The target is a MoaD/ThiS family protein from a Marinimicrobia bacterium, and the sequence shown may be one domain of it. Members of this family are small sulfur carriers with a ubiquitin-like fold.

Target sequence: MTSSANTRISVNIRLNAQMTDILGTNRLTVNVDESSTVSDVKEEIKKNHPSIEIHLDGTLPVISGTMVNPDQVVEKGQEIAFLSPAAGG

The binder is a nanobody (VHH) of 122 residues, numbered sequentially along the chain and not by an antibody scheme.

Starting binder sequence: QVQLVETGGGLVQAGGSLRLSCAASGNIFSLYNMGWYRQAPGKQRELVAAISTGGTTNYADSVQGRFTISRDNAKNAVYLQMNSLTPEDTAVYFCNAFRIEGDDEDGVLMYWGQGTQVTVSS

In silico complex, binder last:
Amino acid sequence: MTSSANTRISVNIRLNAQMTDILGTNRLTVNVDESSTVSDVKEEIKKNHPSIEIHLDGTLPVISGTMVNPDQVVEKGQEIAFLSPAAGG
Amino acid sequence: QVQLVETGGGLVQAGGSLRLSCAASGNIFSLYNMGWYRQAPGKQRELVAAISTGGTTNYADSVQGRFTISRDNAKNAVYLQMNSLTPEDTAVYFCNAFRIEGDDEDGVLMYWGQGTQVTVSS
Repeated sequence: MTSSANTRISVNIRLNAQMTDILGTNRLTVNVDESSTVSDVKEEIKKNHPSIEIHLDGTLPVISGTMVNPDQVVEKGQEIAFLSPAAGG
Repeated sequence: QVQLVETGGGLVQAGGSLRLSCAASGNIFSLYNMGWYRQAPGKQRELVAAISTGGTTNYADSVQGRFTISRDNAKNAVYLQMNSLTPEDTAVYFCNAFRIEGDDEDGVLMYWGQGTQVTVSS
């Protein structure tokens, strides 16, 4: 068996204003398995913080200033922001 | 504060090309990350292509090198070149701009255009 060790990685989460108001912090650290996707990270956040589950479902993920799809694989130490799709100006 | 106006949509035959443009009003366009989303009837809005302030791009797998996003900060514009179109590309395409301020994290500025219809006939 060649090495699919379940390495855990940390990713950093920046929360939108609504979720920040609910949780009292604008940042979280989330531990997930290596090769997890943005979608997997969302699910881990919901598991640990059910109070923001419905608010997280409607958000758009951004990594390094670039919008990403939910199936994007995350990397150790990345910051993921979940932005509200607010009505445009 | 920022208005986004999409142009370039229309009816095109499968295999054809279209170029969408999104003009932004206002100053400081270069500080905004830009993108294109689309929404087909009965489906959720999905990311098509994104381009950061530094020019880094990201694409949905479904547009697999057929689409190219670019930006021209001098013209306050972002573009989506769409080649090899198929009927599955039929949707309303929306331009998006957002900015995350580093010093004040209480809010994110995000703007959407009104959308432009793209229809690809078989």

The site combines the hydrophobic strand residues L60, V62 and L83 of the target with its loop from G65 to N69, and extends to R14 and the C-terminal tail. The starting binder covers it with all three CDR loops and the framework residues Y37, L47 and W112. None of these binders has been made or tested, so all structures and binding effects are predictions. Each design carries one replacement and is compared with the parent sequence, meaning the best binder up to that point.

## Design 1: N33S

Binding of the target after the N33S replacement in CDR1 is predicted to improve. The original asparagine rests against target G65, whereas serine forms a hydrogen bond to that residue's backbone. Glycine has no side chain to pack against, but it leaves its polar backbone accessible, and a short hydroxyl side chain appears well placed to use it. N33S enters the parent sequence.

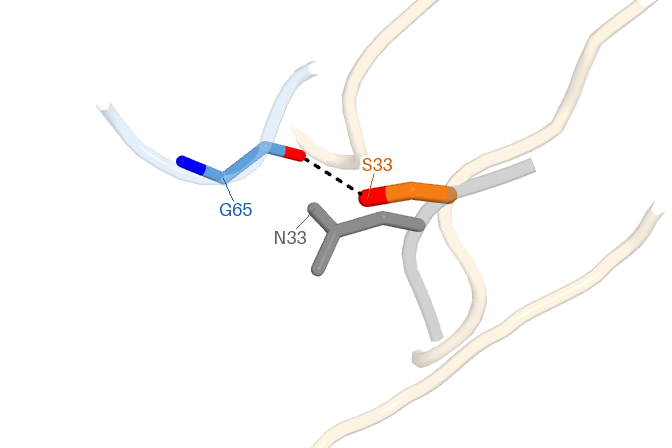
N33S beside target G65, with the old side chain in gray, the new one in orange and the target in blue. Throughout, dashed lines are the polar contacts of just the one model drawn; the discussion ignores those that don't recur across predictions.

## Design 2: N58M

Relative to the parent sequence, N58M in CDR2 weakens the predicted association with the target. Binder N58 forms a hydrogen bond to the backbone of target M67, which a methionine side chain cannot reproduce. The variant has no reliable bound arrangement, so its contacts are unknown, but loss of that bond is a plausible cause. N58 is retained.

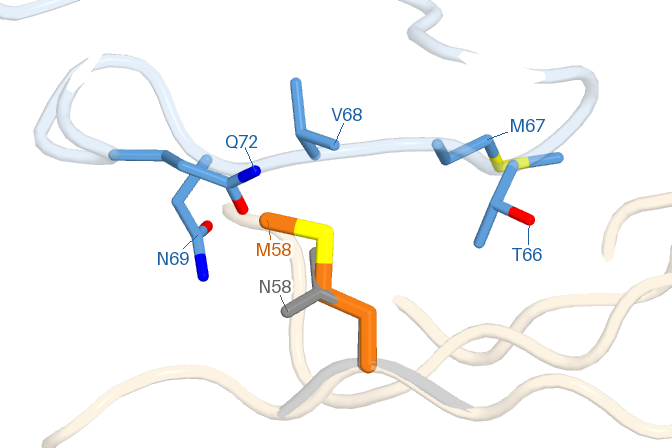
N58M laid onto the parent's pose, with target T66, M67, V68, N69 and Q72.

## Design 3: D104N

In the D104N variant, predicted recognition of the target is essentially intact. This CDR3 aspartate only grazes target R14 and N26, and asparagine remains in marginal contact with R14. Elsewhere, binder L109 comes to rest on target G88. Removing a negative charge near an arginine might seem costly, but so loose a contact probably contributes little. With no clear gain, the parent keeps D104.

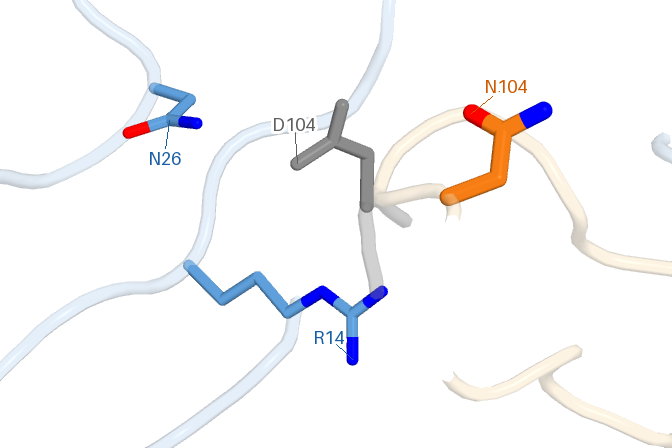
D104N with target R14 and N26.

## Design 4: L109W

Computed binding improves after L109W in CDR3. Neither the leucine nor the tryptophan makes a persistent contact with the target, so direct packing does not explain the result. The contact gained lies elsewhere, in a hydrogen bond from binder E105 to target N26. The larger ring may influence how CDR3 sits, although this is only an inference. L109W is carried forward alongside N33S.

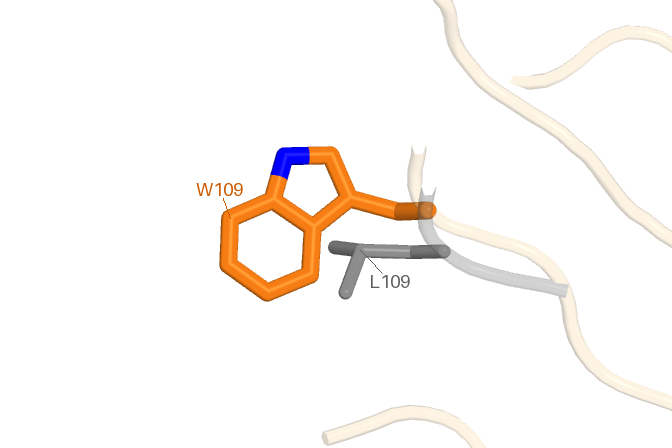
L109W, with no target residue near enough to be drawn.

## Design 5: E105Y

Compared with the parent sequence, E105Y in CDR3 weakens the modelled association. In the current parent, E105 lies against target N16, A17 and T20 and forms its hydrogen bond to N26. Tyrosine settles on a different patch, made of target R14, A81 and L83, while binder W109 gains contact with target G88 and G89.

Along with this move, the backbone of binder G102 and D104 loses its hydrogen bonds to target R14, and that of D103 loses its bond to target R27. The new packing apparently fails to repay the loss of this polar network. E105 stays.

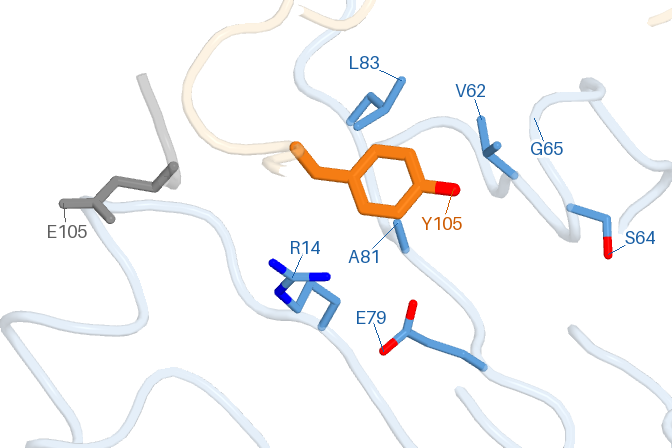
E105Y with the parent binder laid onto the new pose, showing target R14, V62, S64, G65, E79, A81 and L83.

## Design 6: G102D

In the G102D variant, also in CDR3, recognition of the target is predicted to be poorer. The glycine backbone forms a hydrogen bond to target R14, whereas aspartate makes only a glancing contact with it and no salt bridge. The backbone bond from binder D104 to R14 also disappears, as does the packing of E105 on target N16 and A17. Glycine may permit a loop shape that presents the backbone to the arginine, an arrangement that a nearby negative charge does not replace. The parent is unchanged.

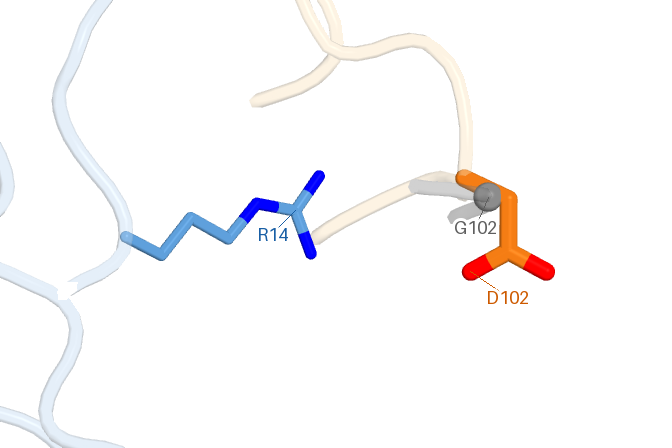
G102D beside target R14.

## Design 7: N58L

Predicted binding after N58L in CDR2 deteriorates sharply. Leucine cannot form the hydrogen bond to the target M67 backbone, and it lies against target P61 and P70 in a shifted complex. Binder L47 and F98 gain contact with target L60, and I100 with V62. However, Y37 and L47 leave target M67, and S33 loses its bond to G65.

Leucine resembles asparagine in size, so polarity is the likelier issue. As with methionine, the result suggests that the N58 hydrogen bond helps hold the binder in register on the target loop. N58L is discarded.

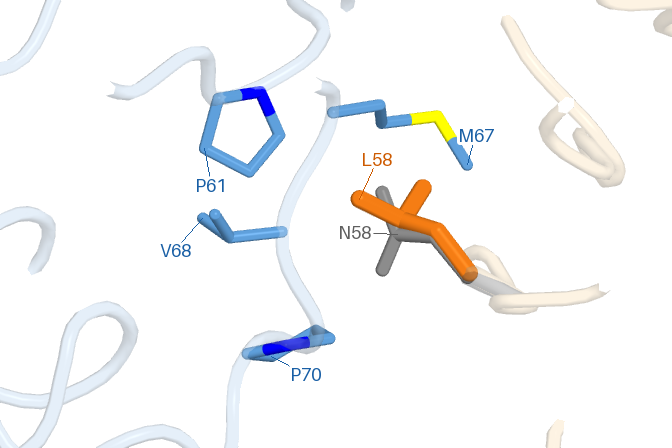
N58L with the parent binder laid onto the new pose, showing target P61, M67, V68 and P70.

## Design 8: F98G

Relative to the parent sequence, F98G in CDR3 greatly strengthens the predicted association. Phenylalanine packs against target V62, G65, T66, M67 and L83, while glycine only brushes M67 and L83. Other binder residues make new contacts: S52 with target T66, N96 with M67 and I100 with V62. In exchange, E105 gives up its contacts with target N16 and N26, and M110 no longer rests on target M67.

The ring may have acted as a spacer that kept its neighbours from seating on the target, or glycine may allow a more suitable backbone shape. Either way, a well-packed side chain is not necessarily a helpful one. The parent sequence becomes N33S/F98G/L109W.

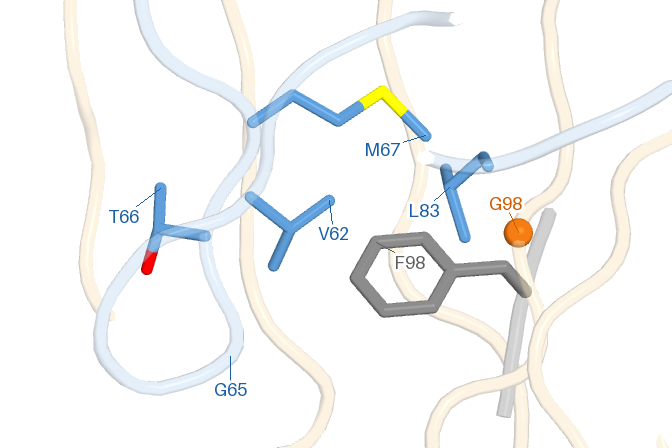
F98G with target V62, G65, T66, M67 and L83.

## Design 9: G98E

In the G98E variant, computed recognition of the target is far poorer. Binder G98 sits at the edge of contact with target M67 and L83, and with glutamate no dependable complex emerges. The replacement would add both bulk and charge beside these nonpolar side chains, and either could be unfavorable. Glycine is retained.

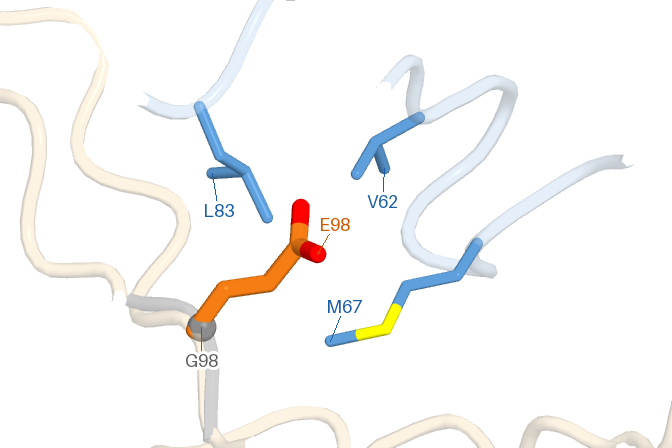
G98E laid onto the parent's pose, with target V62, M67 and L83.

## Design 10: G98S

Binding after G98S is predicted to deteriorate markedly. Serine is small and uncharged, yet the placement of this variant on the target is also uncertain. Charge therefore cannot be the whole explanation at this position. The fit against target M67 and L83 may leave no room for even a short side chain, or CDR3 may need the backbone freedom of glycine. The parent keeps G98.

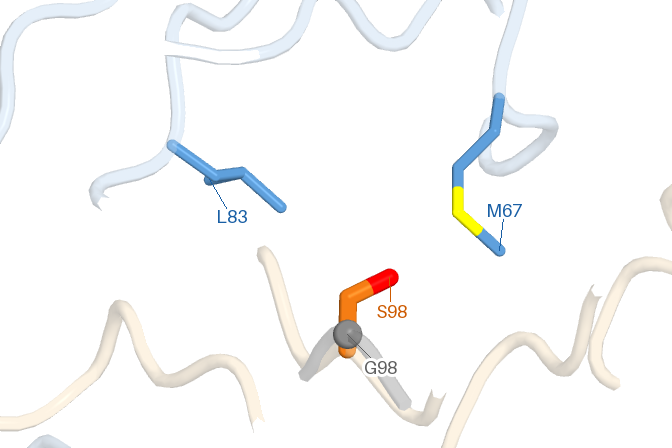
G98S with target M67 and L83.

## Design 11: G98Y

Against the parent sequence, G98Y greatly weakens the modelled association. Tyrosine restores an aromatic ring near target M67 and L83, but unlike the earlier phenylalanine it yields no well-defined complex. The added hydroxyl could be poorly accommodated, although no contacts are available to confirm this. The direction of the result agrees with the preference for glycine over phenylalanine, and G98 remains.

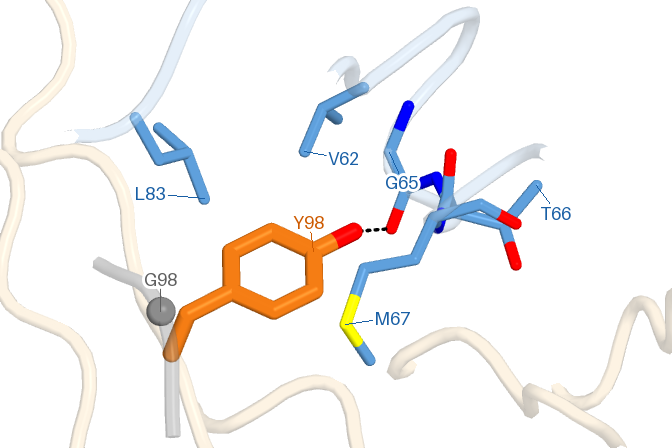
G98Y with target V62, G65, T66, M67 and L83.

## Design 12: M110H

In the M110H variant, predicted recognition of the target is much poorer. This CDR3 methionine packs against target L60, L83, S84 and P85, and its backbone forms hydrogen bonds with the backbone of S84 and A86. The histidine variant cannot be placed with confidence. A rigid, polar ring probably suits this largely hydrophobic surface less well than a flexible, nonpolar chain, and a poor fit could also disturb the backbone pairing. M110 is kept.

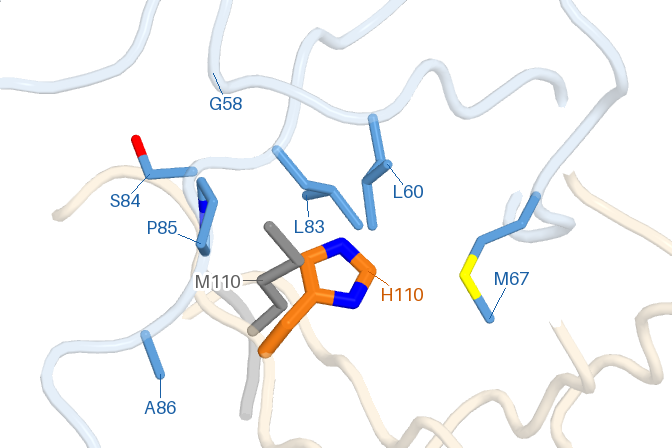
M110H with target G58, L60, M67, L83, S84, P85 and A86.

## Design 13: G35Y

Computed binding after G35Y in CDR1 deteriorates severely. Binder G35 makes only slight contact with target M67, and the tyrosine variant has no convincing bound arrangement. Since binder Y37, L47, A50 and N96 already surround M67, the glycine may supply space that the methionine needs. A large ring would be likely to crowd it. The replacement is not adopted.

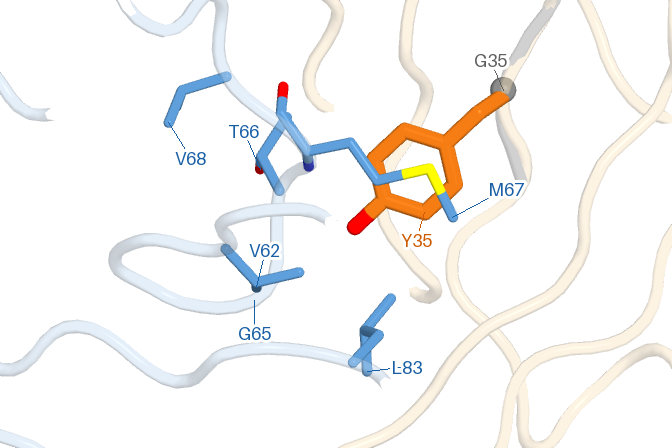
G35Y laid onto the parent's pose, with target V62, G65, T66, M67, V68 and L83.

## Design 14: G98P

Relative to the parent sequence, G98P in CDR3 strongly weakens the predicted association. The light contact of glycine with target M67 and L83 gives way to an unresolved binding mode. Proline is compact and nonpolar, but it adds a ring, restricts the backbone and removes an amide hydrogen. Glycine is thus favored over acidic, small polar, aromatic and cyclic residues alike, though these results cannot separate a need for space from a need for flexibility. G98 stays.

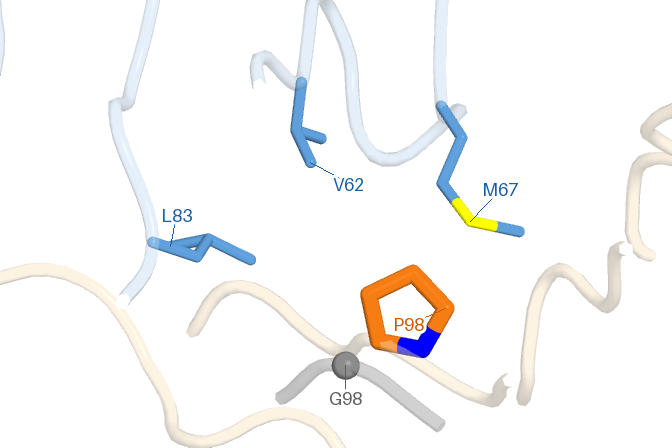
G98P with target V62, M67 and L83.

## Design 15: N58I

In the N58I variant, modelled recognition of the target is far poorer. The branched, nonpolar side chain cannot maintain the CDR2 hydrogen bond to the target M67 backbone, and no trustworthy complex is obtained. Methionine, leucine and isoleucine differ in shape but all lack the asparagine amide, which supports the inference that this polar contact matters. The parent retains N58.

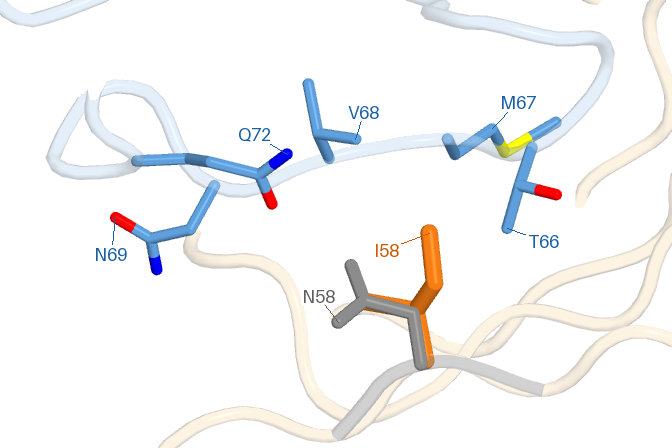
N58I laid onto the parent's pose, with target T66, M67, V68, N69 and Q72.

## Design 16: S33G

Binding after S33G in CDR1 is predicted to deteriorate. Removing the hydroxyl removes the hydrogen bond to the target G65 backbone and leaves only a faint contact with M67. Binder V108 gains a backbone hydrogen bond with target S84, and W109 packs on S84 and P85, but these gains apparently do not compensate. Serine is favored over both the larger asparagine and the smaller glycine, which points to its hydrogen bond rather than to smallness alone. S33 is kept.

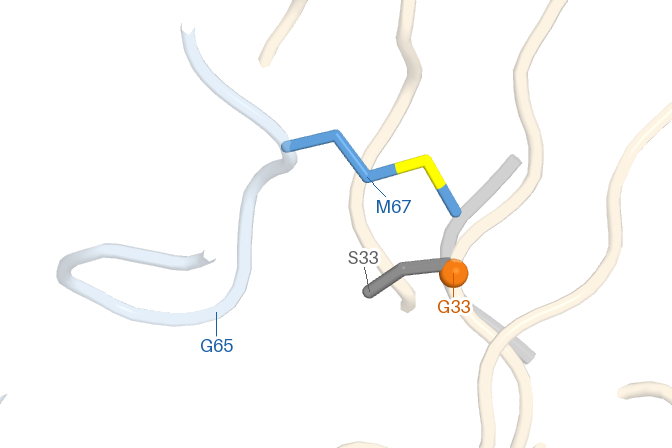
S33G with target G65 and M67.

## What the target favors

The best design overall is N33S/F98G/L109W. It is predicted to bind far better than the starting nanobody, and its interface is modelled with confidence.

Final binder sequence: QVQLVETGGGLVQAGGSLRLSCAASGNIFSLYSMGWYRQAPGKQRELVAAISTGGTTNYADSVQGRFTISRDNAKNAVYLQMNSLTPEDTAVYFCNAGRIEGDDEDGVWMYWGQGTQVTVSS

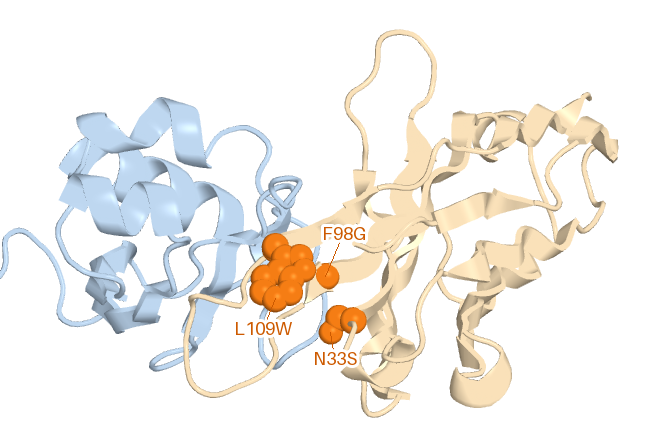
The whole final complex, with the target in pale blue, the binder in pale orange and the side chains that differ from the start as orange spheres.

The predictions favor a binder that cradles target M67 and forms hydrogen bonds to the backbone of its loop. Binder Y37, L47, A50 and N96 enclose the methionine, and S52 rests on T66. Short polar side chains are preferred for the hydrogen bonds, with serine at binder position 33 for target G65 and asparagine at 58 for M67. Glycine is strongly favored at binder position 98, and over tyrosine at 35.

On the neighbouring hydrophobic surface, binder I100 covers target V62 and L83, while Y37 and W112 cover L60. Position 110 favors the flexible, nonpolar methionine, which packs on this surface and pairs its backbone with target S84 and A86. Tryptophan is preferred to leucine at 109 and ends up beside Y111 on target A86, although its advantage first appears without direct contact. Near target R14, the modelled contacts depend more on the CDR3 backbone than on the charge at 104.

The predictions argue against hydrophobic replacements at binder position 58, loss of the hydroxyl at 33, and every side chain tried at 98. They also disfavor tyrosine at 35 or 105, aspartate at 102 and histidine at 110. Overall, they reward a close fit around M67 and well-placed hydrogen bonds to the target backbone more consistently than added side-chain bulk.